The target is an HMA domain-containing protein from Pentapetalae.

Target sequence: MANVVELKVGLHCDECIKKILRAIKKIEDIETYDIDKQLSKVTVTGNVTTEEVIKVIHKVGKQASNWGQQEPSADNCYSYSV

Starting antibody Fv, with heavy and light chains each numbered sequentially: VH: QVQLVQSGAEVKKPGSSVKVSCKASGGSLSRLFISWVRQAPGQGLEWMGWIFALLGSTNYAQKFQGRVIITADESSNTAYMELNSLKSEDTAVYYCAKLLQYNMGIRLILEDDDGDIWGQGTMVTVSS VL: DIVLTQTPLSLPVSLGDQASISCRSSQSVVFSNGDTYLHWYLQKPGQSPKLLIYKVSNRASGVPDRFSGSGSGTDFTLKISRVEAEDLGVYFCSQLDGSDTITFGAGTKLELK

Every structure here, and every verdict on whether an edit helps, harms or preserves binding, comes from computation rather than measurement.

Q: Is a variant with heavy Leu110 to Met and light Asn33 to Tyr worth pursuing for binding?

A: No, it is predicted to bind worse. These edits put a more flexible side chain in CDR-H3 and an aromatic ring in CDR-L1. Neither the starting design nor the variant settles into a reliable pose, so contacts cannot explain the decline.

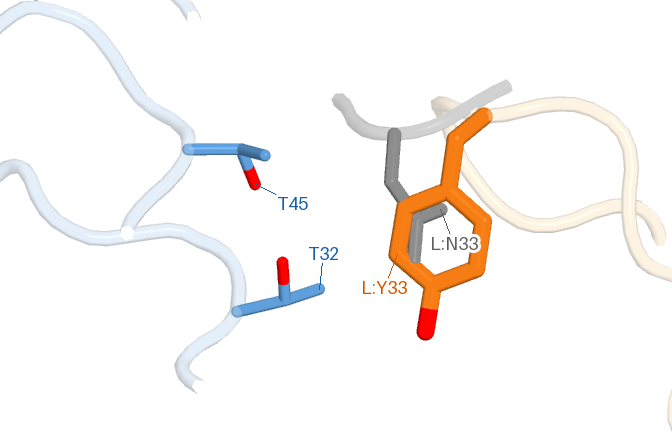
Light Asn33 to Tyr with target Thr32 and Thr45, showing the old side chain in gray, the new one in orange and the target's residues in blue. Only one of the repeated predictions is pictured each time, with dashes for its possible hydrogen bonds; only those that persist from model to model count as bonds in the text.

Q: Could light Phe31 to Tyr boost binding to the target?

A: No, it is predicted to reduce binding. The edit adds a hydroxyl to a CDR-L1 ring, but the placement on the target remains too uncertain to say what that group meets.

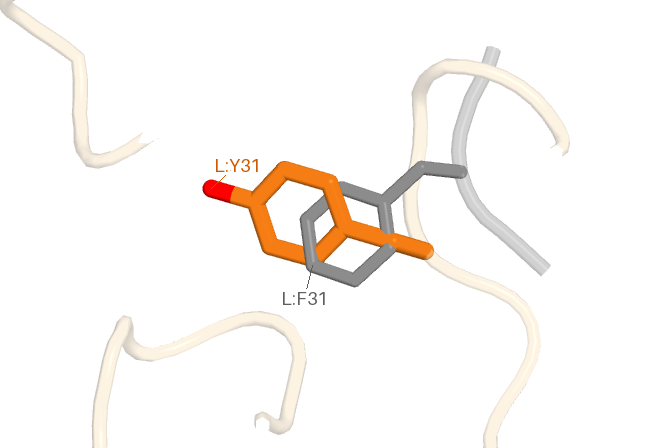
Light Phe31 to Tyr, with the old binder laid onto the new pose and no target residue close enough to draw.

Q: True or false: light Ser32 to Arg strengthens binding.

A: False; predicted binding gets weaker. A long, positive side chain replaces a small one in CDR-L1, again with no trustworthy pose to interpret. The starting design remains the best design so far.

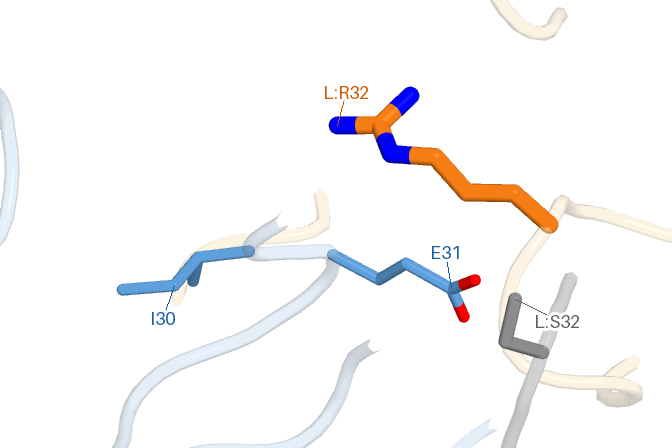
Light Ser32 to Arg with target Ile30 and Glu31, the old binder laid onto the new pose.

Q: Could heavy Arg31 to Leu weaken the interaction?

A: Unlikely; it is expected to strengthen it. A credible pose now appears, with this CDR-H1 leucine resting against Asp14, Ile17 and Lys18 on a target helix. Leucine plausibly suits Ile17 and the hydrocarbon stem of Lys18, whose positive charge could repel arginine. The edit is carried forward.

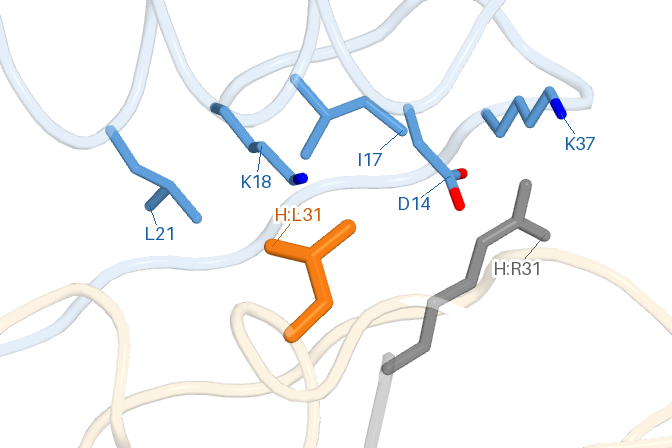
Heavy Arg31 to Leu with target Asp14, Ile17, Lys18, Leu21 and Lys37.

Q: Can a variant with heavy Leu31 to Asn and heavy Ile106 to Val out-bind the best design so far?

A: No, it falls far short in the prediction, and the pose becomes unreliable. Asparagine makes the helix contact at position 31 polar, while valine shortens a CDR-H3 side chain that lay against target Tyr33. Either could cost nonpolar packing, and this round cannot separate them.

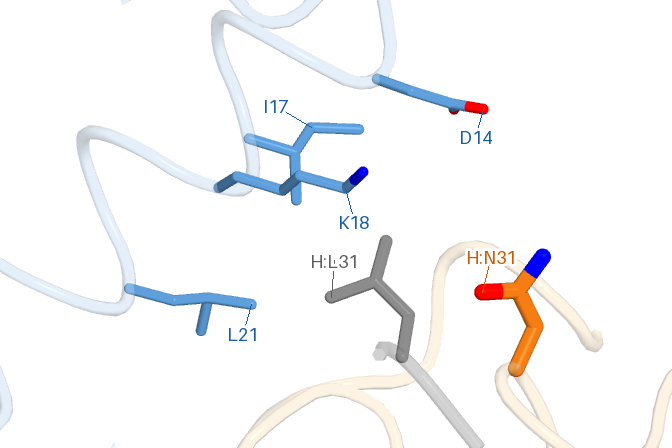
Heavy Leu31 to Asn with target Asp14, Ile17, Lys18 and Leu21.

Q: May I ask whether heavy Leu54 to Phe is bad news for binding?

A: No, it is predicted to be neither good nor bad. Both side chains at this CDR-H2 position lie against target Lys18, Leu21 and Arg22, although the variant loses the salt bridge from heavy Glu74 to target Arg22. The site seems to accept a larger hydrophobic group without rewarding it, and leucine stays.

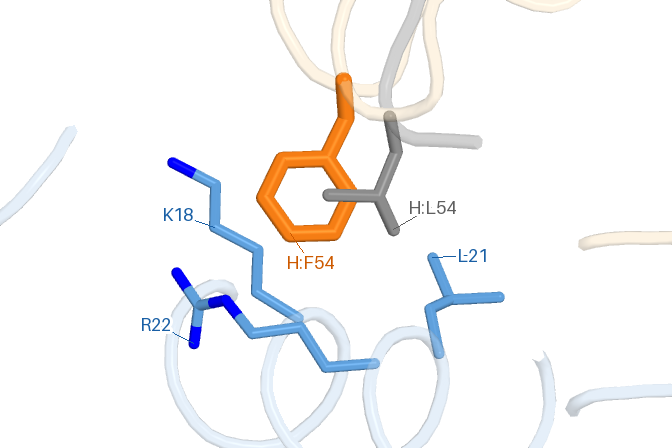
Heavy Leu54 to Phe with target Lys18, Leu21 and Arg22.

Q: Is the heavy Arg107 to Lys variant worth pursuing?

A: Not for binding, which is computed to be about the same. Lysine loses the salt bridge to target Asp34 but still touches that residue and keeps the backbone hydrogen bonds to target Tyr33 and Ile35. This suggests that CDR-H3 relies more on its backbone here than on the charge pair. Arginine stays.

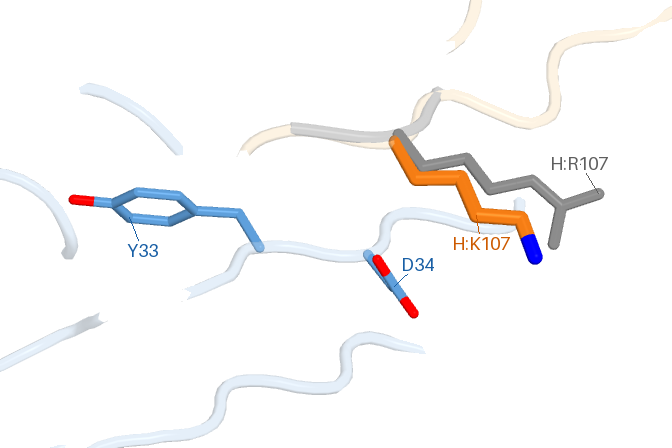
Heavy Arg107 to Lys with target Tyr33 and Asp34.

Q: Could heavy Leu31 to Gln with heavy Leu108 to Phe boost binding?

A: No, predicted binding drops sharply, and no dependable pose remains. Glutamine brings a polar amide to the helix patch, while phenylalanine adds bulk where Leu108 of CDR-H3 met target Ile35. Poorer packing at either site could be responsible.

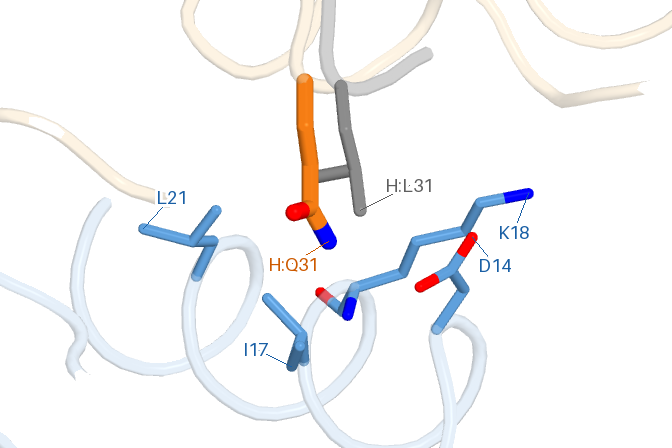
Heavy Leu31 to Gln with target Asp14, Ile17, Lys18 and Leu21, the variant laid onto the earlier design's pose.

Q: True or false: heavy Leu31 to Lys with heavy Leu55 to Ile strengthens binding.

A: False; modelled binding gets much weaker and the pose is uncertain. Lysine returns a positive charge to the neighborhood of target Lys18. Isoleucine changes the branching of a CDR-H2 residue that lay against target Lys25 and hydrogen-bonded to it through the backbone. Both edits may contribute.

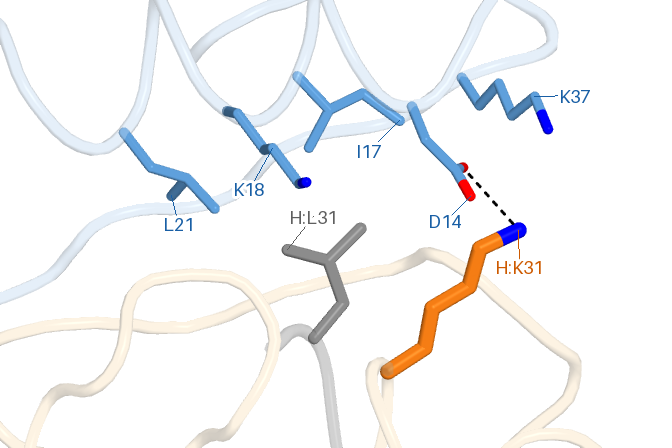
Heavy Leu31 to Lys with target Asp14, Ile17, Lys18, Leu21 and Lys37.

Q: Could heavy Ser30 to Asp with heavy Leu31 to Lys weaken the interaction?

A: Yes, it is predicted to weaken it greatly. Ser30 touched target Lys18, so aspartate might seem a natural partner, yet no convincing pose survives. Every variant that trades Leu31 for a polar or charged residue has fared badly. That points to a need for nonpolar packing, although each carried a second edit.

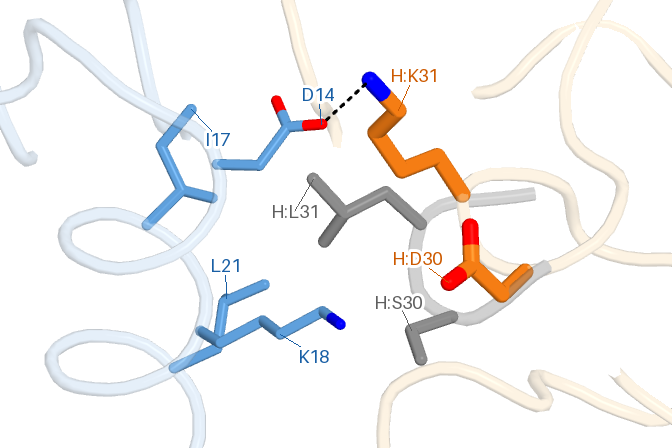
Heavy Leu31 to Lys and Ser30 to Asp with target Asp14, Ile17, Lys18 and Leu21.

Q: Can a variant with heavy Leu100 to Asp and light Ser32 to Arg out-bind the best design so far?

A: Yes, by a wide predicted margin. Neither position touches the target consistently, before or after. Elsewhere, heavy Tyr102 gains packing and a hydrogen bond with target Asp34, and heavy Ile106 reaches target Leu21. Heavy Leu55 loses its hydrogen bond to Lys25, heavy Glu74 its salt bridge to Arg22, and heavy Arg107 its packing against Asp34.

The effect may be indirect, through the shape of CDR-H3, where position 100 sits. Light Arg32 was unfavorable alone, but that was in the starting design, so neither edit can take sole credit. Both are carried forward.

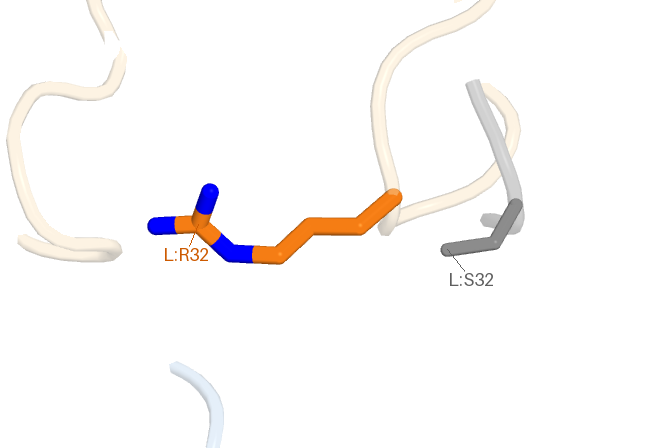
Light Ser32 to Arg, with the old binder laid onto the new pose and no target residue close enough to draw.

Q: Would heavy Leu55 to Ile with heavy Ile106 to Phe be bad news for binding?

A: Yes, very bad news in the prediction. Position 55 still meets target Lys25, and position 106 still meets Leu21, Lys25 and Tyr33. Heavy Tyr102 loses its packing against target Asp34 as heavy Arg107 regains its own. Such modest changes do not explain so large a drop, though the new shapes may fit less well.

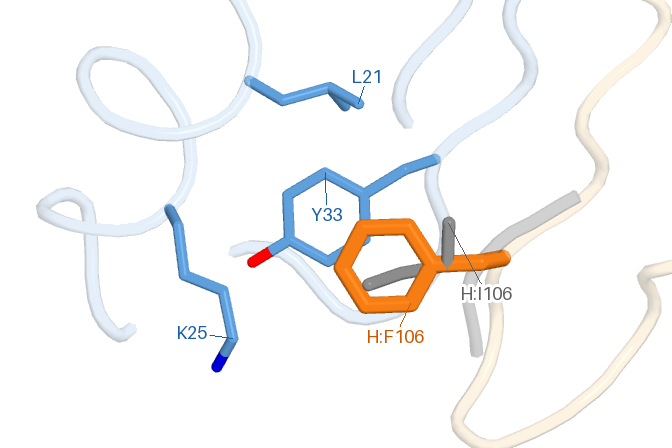
Heavy Ile106 to Phe with target Leu21, Lys25 and Tyr33.

Q: Is a variant with heavy Ser28 to Gly and heavy Gly105 to Arg worth pursuing?

A: No, it is expected to bind worse. In CDR-H1, glycine gives up the serine's hydrogen bonds to target Asp14 and Lys18. In CDR-H3, arginine keeps the backbone pairing with target Tyr33, adds packing and a hydrogen bond there, and bonds to the backbone of Ile30. Heavy Arg107 touches target Asp34 again, but heavy Tyr102 lets go of it, and heavy Ile106 leaves target Leu21. The losses apparently outweigh the gains.

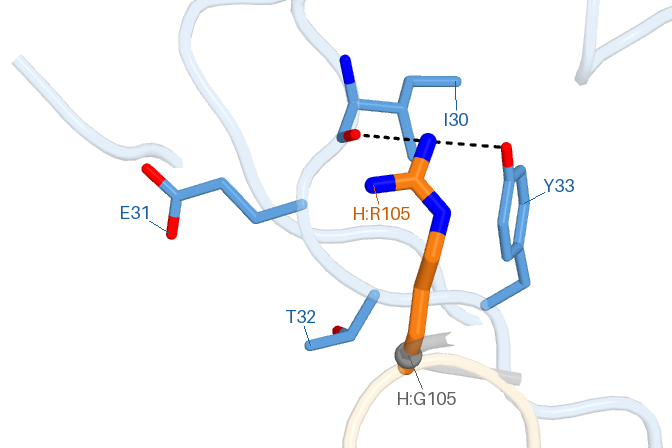
Heavy Gly105 to Arg with target Ile30, Glu31, Thr32 and Tyr33.

Q: Could heavy Leu108 to Asp with heavy Asp112 to Ser boost binding?

A: No, it is computed to reduce binding severely. Leu108 lay against target Leu21 and Ile35, whereas aspartate sits near the like charge of Asp36. Position 112, also in CDR-H3, loses its contact with target Gln38. The pose shifts, restoring the heavy Glu74 salt bridge but parting heavy Tyr102 from target Asp34 and heavy Gly105 from target Tyr33. Lost hydrophobic packing and charge repulsion are plausible causes, though neither edit is tested alone.

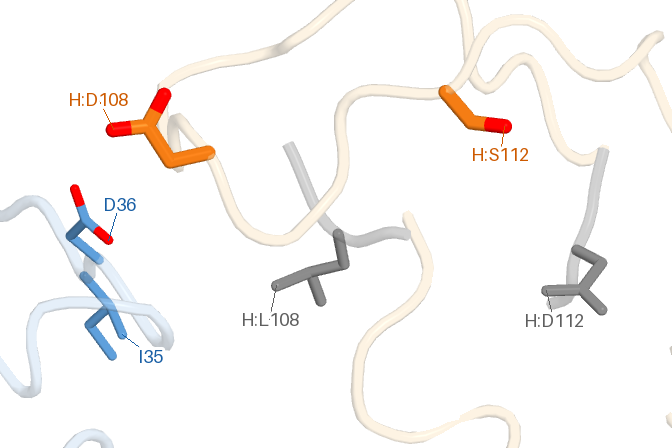
Heavy Leu108 to Asp and Asp112 to Ser with target Ile35 and Asp36, the old binder laid onto the new pose.

Q: True or false: heavy Gly56 to Arg with heavy Asn103 to Leu strengthens binding.

A: True, predicted binding improves. Neither position, in CDR-H2 and CDR-H3 respectively, holds a lasting contact with the target before or after, so the contacts leave the gain unexplained. Both edits are kept.

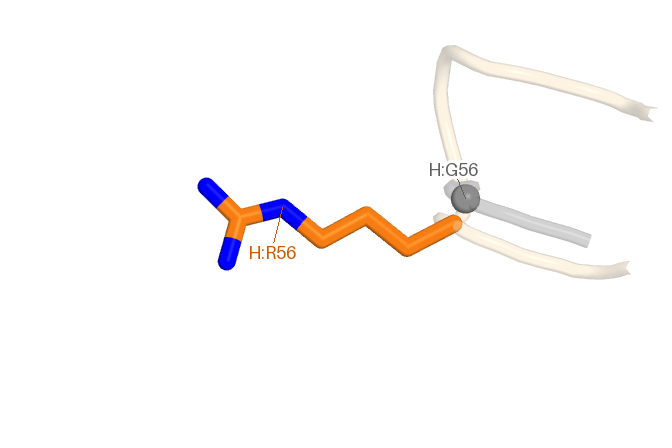
Heavy Gly56 to Arg, with no target residue close enough to draw.

That round gives the best design overall, with a confidently modelled interface and far better predicted binding than the start. It carries heavy Arg31 to Leu, Gly56 to Arg, Leu100 to Asp and Asn103 to Leu, plus light Ser32 to Arg.

Final sequence: VH: QVQLVQSGAEVKKPGSSVKVSCKASGGSLSLLFISWVRQAPGQGLEWMGWIFALLRSTNYAQKFQGRVIITADESSNTAYMELNSLKSEDTAVYYCAKLDQYLMGIRLILEDDDGDIWGQGTMVTVSS VL: DIVLTQTPLSLPVSLGDQASISCRSSQSVVFRNGDTYLHWYLQKPGQSPKLLIYKVSNRASGVPDRFSGSGSGTDFTLKISRVEAEDLGVYFCSQLDGSDTITFGAGTKLELK

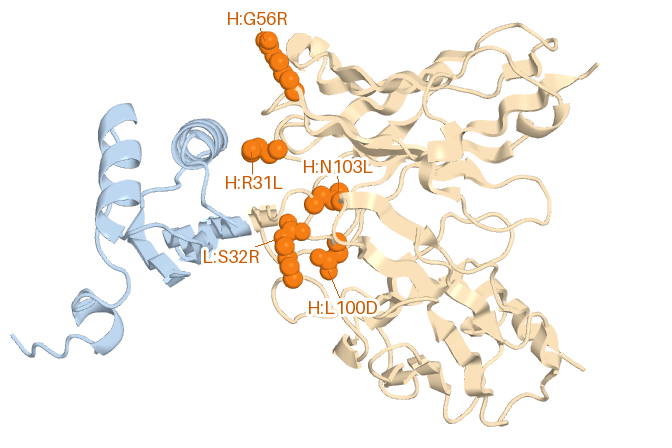
The whole final complex, with the target pale blue, the binder pale orange and side chains that differ from the start as orange spheres.

So what does this target want? The predictions favor a heavy chain that grips both a helix and the neighboring strand. On the helix, they favor nonpolar side chains: heavy Leu31 against target Asp14, Ile17 and Lys18, with heavy Phe52, Leu54 and Leu55 along the stretch from Lys18 to Lys25. Position 54 also accepts phenylalanine. The small, polar heavy Ser28 and Ser30 supply hydrogen bonds to target Lys18, and Ser28 also to Asp14.

Along the strand, the predictions favor backbone pairing from heavy Gly105, Arg107 and Ile109 to target Tyr33, Ile35 and Lys37, with a salt bridge at position 107 seemingly optional. The aliphatic heavy Ile106 and Leu108 link target Leu21 to Tyr33 and Ile35, while heavy Tyr102 hydrogen-bonds to Asp34. Residues away from the interface can matter too.

The predictions discourage polar or charged residues at heavy 31, an acid or a bulky ring at 108, reshaping 55 or 106, and removing the serine at 28, with the caution that most of this evidence comes from paired edits.